# Shaping a minibinder against a RelE/ParE family toxin

The target was a type II toxin-antitoxin system RelE/ParE family toxin from Citromicrobium, possibly a single domain of it: MTDLVISEAARADLREIVDYIARDNPERAETFLDELLARITAVAEHPQAYPVRTDWPVPVRAAVHRRYLIVFREQEQRVEIARVLHSARDIPAILRDQ

The starting design was a minibinder of 83 residues: DKEVKKLKKLYKKIQKLIKEYAKIVKKKGKDSEEAEKKARLIRALIKKFRRKIEKIRDTSSSADIEILQVLLDILEDRFDKYQ

Computed backbone of the complex, before any changes:
């Protein structure tokens, strides 16, 4: 049984995404949040389906949803969602500053 | 899970109330009787949401609990913006 943890940073990322979309489309912000949370749940069920990224400065995995990356790590039957970031951002730089 | 579904519905209800509250605050000010009345209702429902998460914590999956905690965070952050 795999435990799921959504980090404080990932929670902040999710709030920012929802707030950004809600400025113009509150209904879409809620459906998009539902999509992201469903993807996070699916990641927690099969984390090994997403290889550790060897091209990034830290050993993390990523799942794609639309233009966002769900960045996570898996260890000892625990999945931790580290960040949820737009793919256009400089992901390696952001991960290095953590 | 039936209890998790109920909480997701409560989340949507509270979100709608926060949107109504924001409109009242914009039109009448946050210190108006109408704004304060709506704020008290929203606070009570957020407290209820929090208590229900704790009630089901030991009988629901880790994933379901984490999802509900994200929803609570969103409610609290969004409501705080208008106070």

The site combined a target strand, running from D3 to I6, with a helical surface beside it. Target residues L4, I6, L14, V18, L33 and L37 formed a hydrophobic patch, bordered by the positive R11 and R15 and the negative D19, E27, E30 and D34. The binder laid its third helix along this patch, while Y11 and Q15 on its first helix hydrogen bonded to target E30.

All structures and outcomes here came from a computational model, and none was checked by experiment. Each mutant was made from the working design, meaning the best one so far, and compared with it.

Mutant 1, E66Q+L71R, ranked higher than the starting design. Both changes lay on the third helix. Binder L71 had only grazed target L33 and L37, whereas arginine rested against L37 and formed a salt bridge with target D34. Binder Q66 kept the glutamate's contacts with the strand, but its link to target R11 went from a salt bridge to a hydrogen bond. On the first helix, K19 paired with target E30 as Y11 and Q15 lost their hydrogen bonds to it. Arginine's long stem and charged tip plausibly suited the edge of the patch, though the two effects could not be separated. This became the working design.

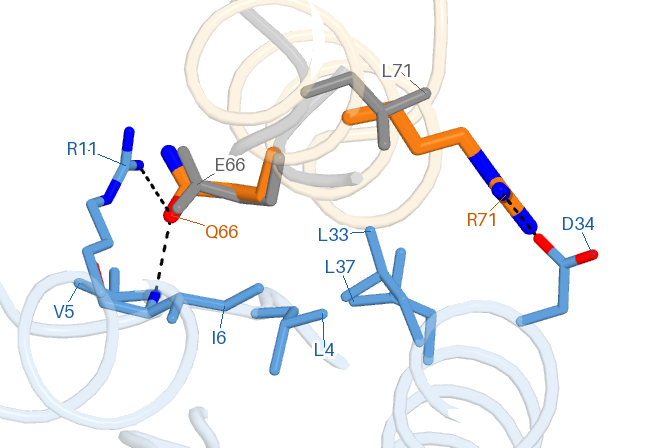
E66Q+L71R near target L4, V5, I6, R11, L33, D34 and L37, with old side chains in gray, new ones in orange and target residues in blue. Dashes in these pictures mark polar contacts in a single prediction; the discussion ignores those that don't recur across predictions.

Mutant 2, Q15R+A63W, was predicted to bind worse and was dropped. Binder R15 added a salt bridge with target E30. Binder A63 had sat against target L4, and tryptophan reached further, to target T2, T41, A44 and E45. However, binder S62 lost its hydrogen bond to the backbone of target L4, and binder Q66 lost its packing there. The bulky ring may have pushed the helix off the strand, at a cost the new contacts did not repay.

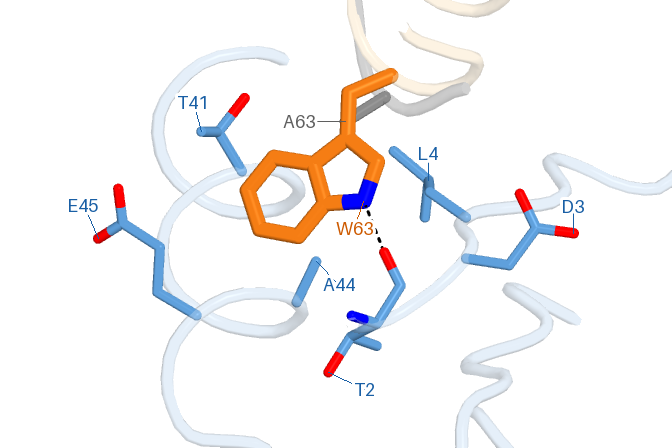
A63W with target T2, D3, L4, T41, A44 and E45.

Mutant 3, K12E+I74A, ranked lower and was set aside. Binder I74 had nestled among target L14, R15, V18 and L33, while alanine only brushed L33. Binder K12, on the first helix, had made marginal contact with target D34, and glutamate made no lasting contact. The salt bridge from binder R78 to target D19 also broke. Lost hydrophobic packing at position 74 seemed the likeliest cause.

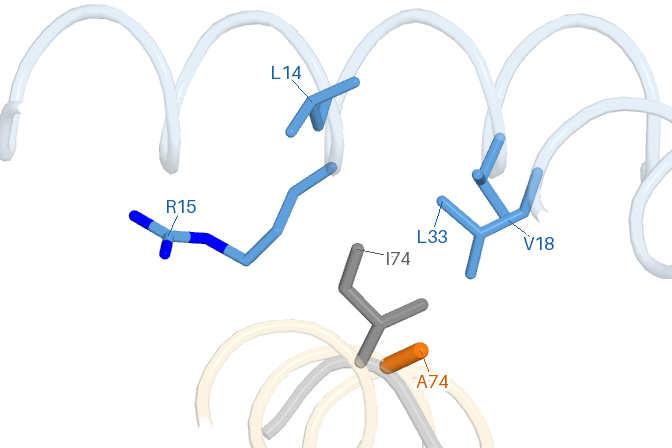
I74A with target L14, R15, V18 and L33.

Mutant 4, Q66N+I74V, left predicted binding essentially unchanged, so the working design stayed. The shorter N66 gave up the hydrogen bond to target R11 but bonded to the backbone of both L4 and I6 on the target strand. Binder V74 kept target V18 and L33 and let go of L14 and R15, while binder V70 picked up L14. Valine apparently preserved enough of the packing that alanine had lost.

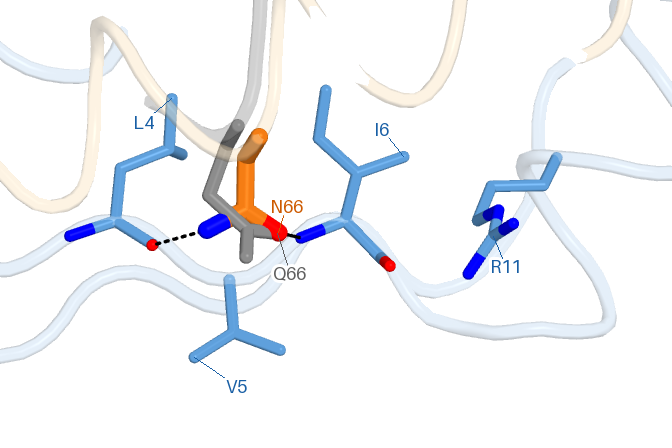
Q66N with target L4, V5, I6 and R11.

Mutant 5, I74F+R78K, ranked about the same and was not adopted. Phenylalanine met the same target residues as isoleucine, suggesting room for a ring. Near the end of the third helix, R78 had leaned on target V18 and paired with target D19, whereas lysine merely skimmed target E30. Either those arginine contacts were dispensable or the ring made up for them.

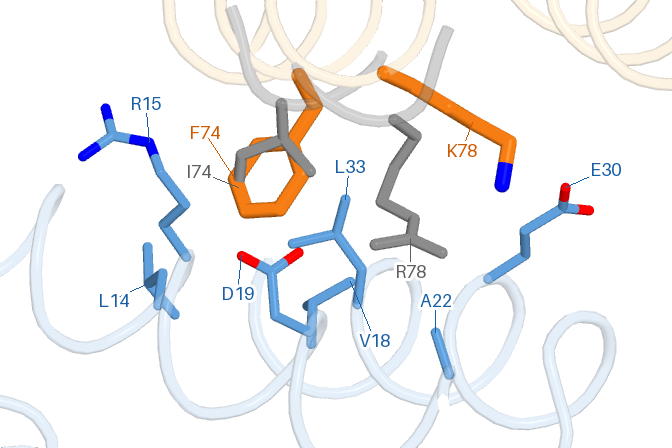
I74F+R78K with target L14, R15, V18, D19, A22, E30 and L33.

Mutant 6, K19R+I74V, improved predicted binding. Binder K19 had formed a salt bridge with target E30 alone, but arginine paired with both E27 and E30 and also lay against E27. Binder V74 again held target V18 and L33, and binder V70 settled against target L14 and L37. Since valine had brought no gain alongside Q66N, the arginine, whose broad charged tip can span neighboring carboxylates, was the more probable source of improvement, although it was not tested alone. Both changes entered the working design.

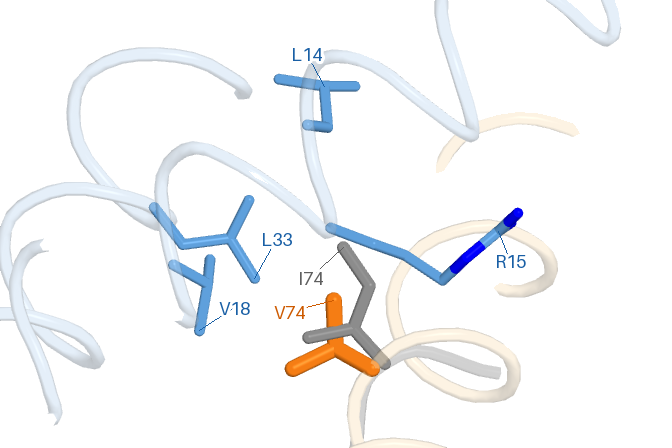
I74V with target L14, R15, V18 and L33.

Mutant 7, R19A+R71K, was expected to be a weaker binder and was discarded. Alanine at binder position 19 could not reach target E27 or E30, so both salt bridges vanished. Binder K71 still met target D34 and L37, but binder K12 lost a salt bridge to D34, and binder R78 left target V18 and D19. The result fit a useful role for binder R19, though the lysine may also have contributed to the drop.

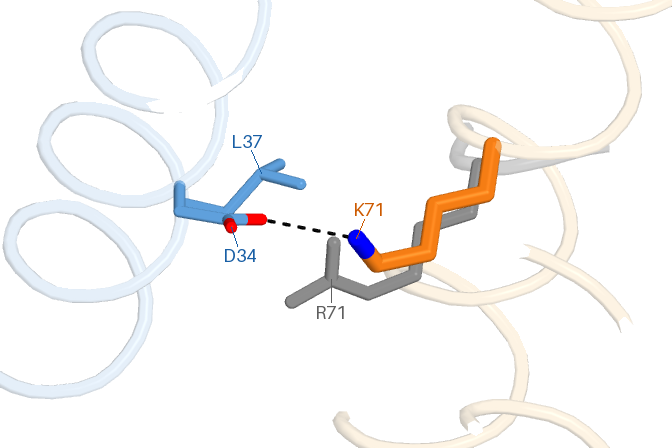
R71K with target D34 and L37.

Mutant 8, R71K+R78K, was less likely to bind, by the model, and both arginines stayed. Binder K71 again preserved the contacts with target D34 and L37. Binder K78 paired with target E30 in place of arginine's contacts with V18 and D19, and binder R19 lost its hold on target E27. Even with the charge conserved, lysine seemed to support a less favorable arrangement of salt bridges.

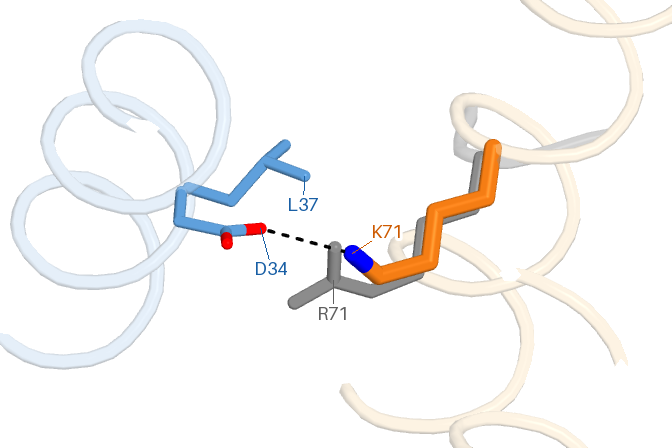
R71K beside target D34 and L37.

Mutant 9, Q15M+R50A, made no real difference to the ranking and was not kept. Methionine at binder position 15 rested on target E30 as glutamine had. Position 50, on the binder's second helix, had no stable contact with the target before or after, so the interface had little reason to respond.

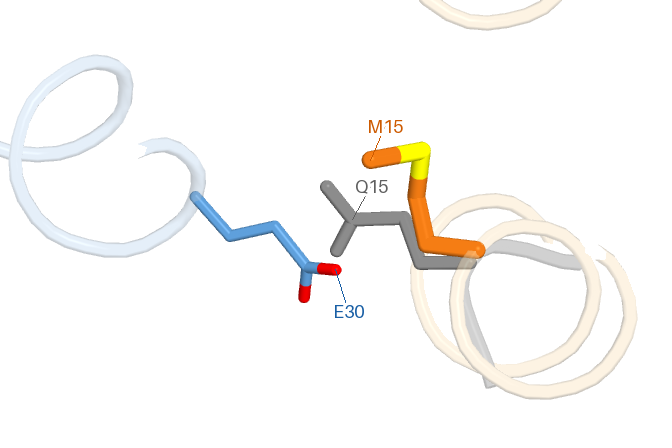
Q15M with target E30.

Mutant 10, E36R+D73E, was predicted to bind about as well as the working design, which remained in place. Binder position 36, on the second helix, did not engage the target with either side chain. Binder E73 kept the aspartate's salt bridges with target R11 and R15, though it also came near the like-charged target E8. Either acid appeared able to serve this pair of arginines.

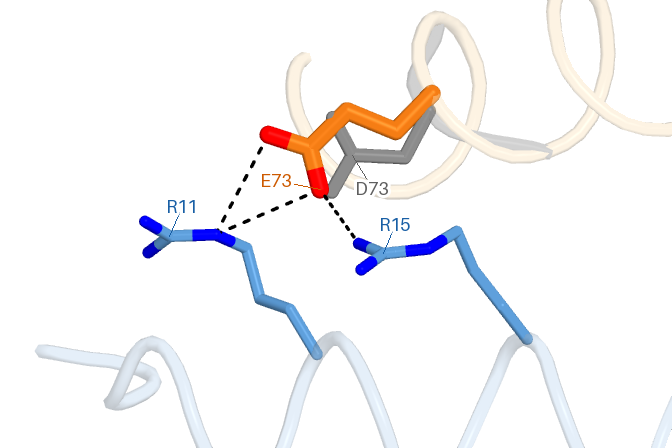
D73E with target R11 and R15.

Mutant 11, S62N+V70I, reduced predicted binding and was rejected. Binder N62 retained the hydrogen bond to the backbone of target L4. Binder I70 kept valine's contacts with target I6, L14 and L37 and added R11. Meanwhile, binder D73 lost its salt bridge with R11, and binder Q66 traded packing against target L4 and I6 for new hydrogen bonds. One extra carbon may have crowded the middle of the interface and displaced its neighbors.

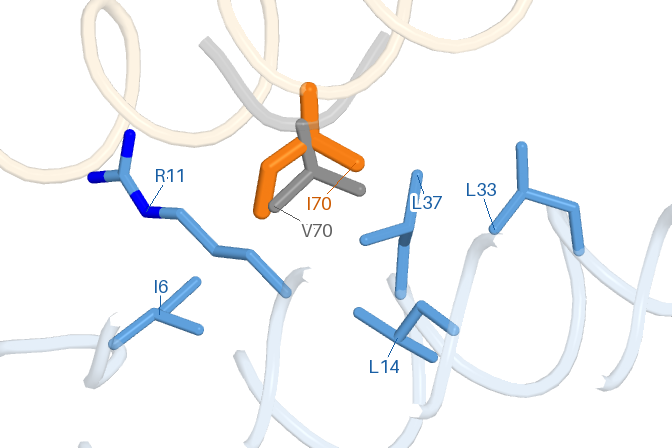
V70I with target I6, R11, L14, L33 and L37.

Mutant 12, K12P+Q66Y, ranked far lower and went no further. Proline removed the salt bridge from binder K12 to target D34 and, lacking a backbone amide hydrogen, may have distorted the first helix. Binder Y66 kept the glutamine's strand contacts and hydrogen bonded to target R11, yet binder S62 and A63 both lost target L4, and binder V70 lost target L14. A strained helix, excess bulk beside the strand or both could explain the large drop.

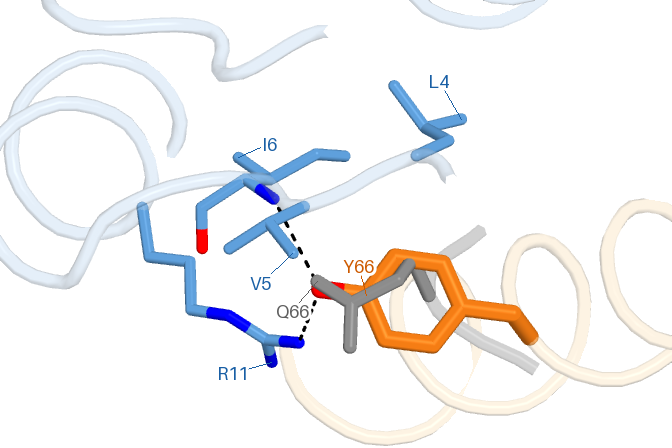
Q66Y with target L4, V5, I6 and R11.

Mutant 13, K12E+D77A, came out roughly level with the working design and did not replace it. Binder E12 lost the salt bridge with target D34. On the third helix, alanine gave up most of D77's contact with target R15 but removed a negative charge from beside target D19. Binder R78 switched from target D19 to E30. Losses and relief may have canceled, or neither position mattered much. The tolerance of K12E here also pointed toward I74A as the trouble in mutant 3.

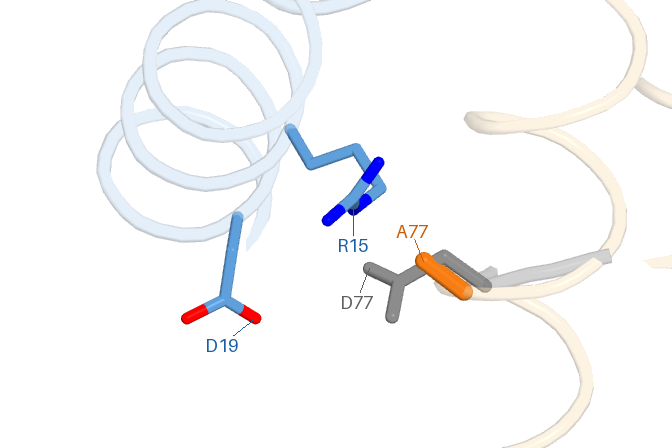
D77A with target R15 and D19.

Mutant 14, D73E+K81L, was about as likely to bind, by the model, and was not carried forward. Binder E73 once more paired with target R11 and R15. Near the binder's C terminus, leucine replaced K81's salt bridge to target D19 with only a glancing contact, suggesting that this peripheral pairing contributed little.

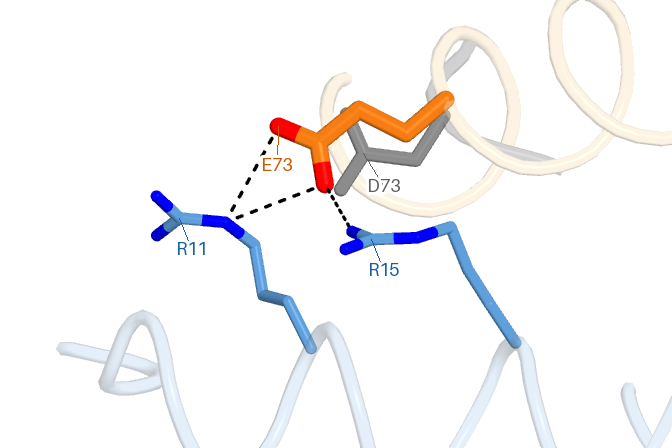
D73E beside target R11 and R15.

Mutant 15, I67M+D77E, was predicted to bind worse, leaving the working design as it was. Binder I67 had rested on target L37, and methionine extended to I40 and T41 as well. Binder E77 gained a salt bridge with target R15 but stayed close to target D19, while binder R78 left target V18 and D19 for E30. The contacts did not clearly explain the drop, especially as a similar switch had been tolerated in mutant 13.

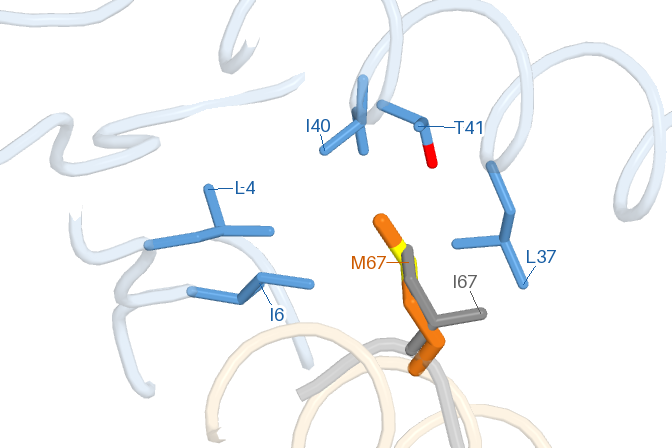
I67M with target L4, I6, L37, I40 and T41.

Mutant 16, Q15H+K81Y, had little effect on predicted binding and was passed over. Binder H15 stayed against target E30 and added a hydrogen bond to it. Binder Y81 made no persistent contact, a second sign that the lysine's salt bridge with target D19 was optional.

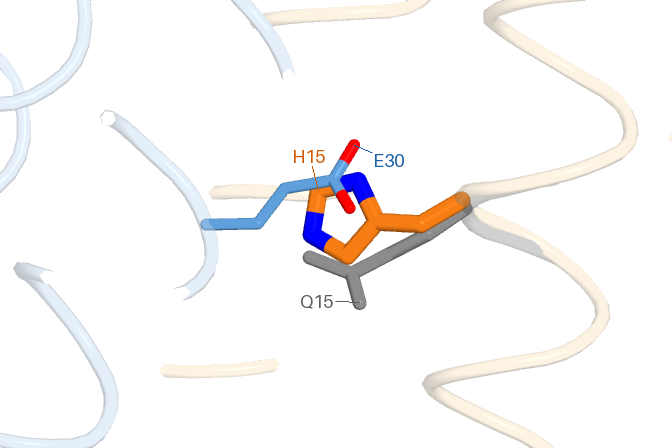
Q15H with target E30.

Mutant 17, Q15S+D77K, ranked lower and was not kept. Binder K77 lay against target R15 and D19, removing the repulsion with D19 but placing a positive charge beside R15. Binder S15 hydrogen bonded to target E30 where glutamine had packed against it, binder Y11 also engaged E30, and binder R19 lost its salt bridges with target E27 and E30. That loss echoed mutant 7 and may explain the result, though either change could have caused it.

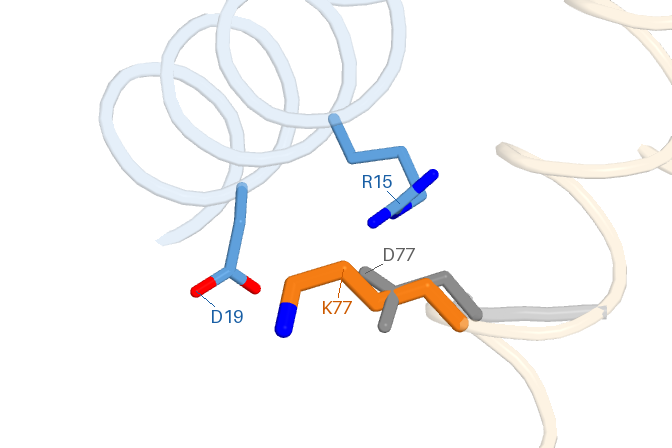
D77K with target R15 and D19.

The best design overall was mutant 6, which carried E66Q+L71R+K19R+I74V relative to the start. It ranked far higher than the starting design, and its interface was predicted with confidence.

Its sequence was: DKEVKKLKKLYKKIQKLIREYAKIVKKKGKDSEEAEKKARLIRALIKKFRRKIEKIRDTSSSADIQILQVRLDVLEDRFDKYQ

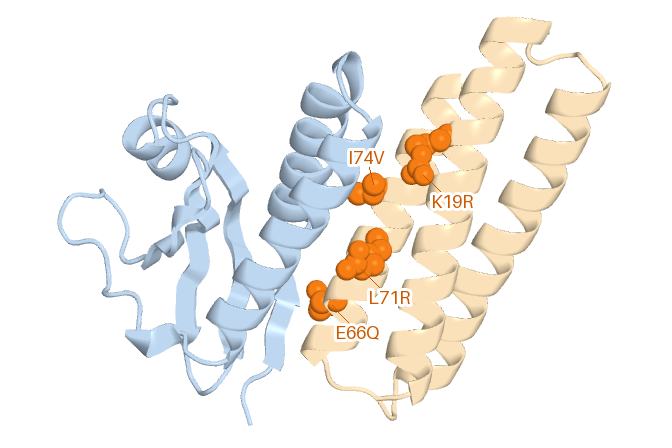
The final complex, with the target in pale blue, the binder in pale orange and the side chains changed from the start as orange spheres.

Against this target, the predictions favored a helix with compact hydrophobic side chains on the central patch: binder A63 on target L4, I67 on target L37, V70 among target I6, L14 and L37, and V74 against target V18 and L33. Position 74 also accommodated isoleucine or phenylalanine. Beside the strand, they favored modest polar side chains that hydrogen bond to the target backbone, such as serine at binder position 62 and glutamine or asparagine at 66.

Around that core, the predictions favored complementary charges: binder R19 for target E27 and E30, binder R71 for target D34, and either acid at binder position 73 for target R11 and R15. Binder R78 paired with target D19, though that bridge was sometimes lost without penalty, and binder positions 15 and 81 accepted several side chains.

Because changes came in pairs, the warnings remain inferences. The predictions disfavored mutants with large aromatics at binder position 63 or 66, methionine at 67, isoleucine at 70, lysine at 71, alanine at 74, longer charged side chains at 77 or proline in the first helix, along with those that loosened R19's hold on the target. Extra contacts at a changed position often brought no predicted gain when neighboring residues lost theirs.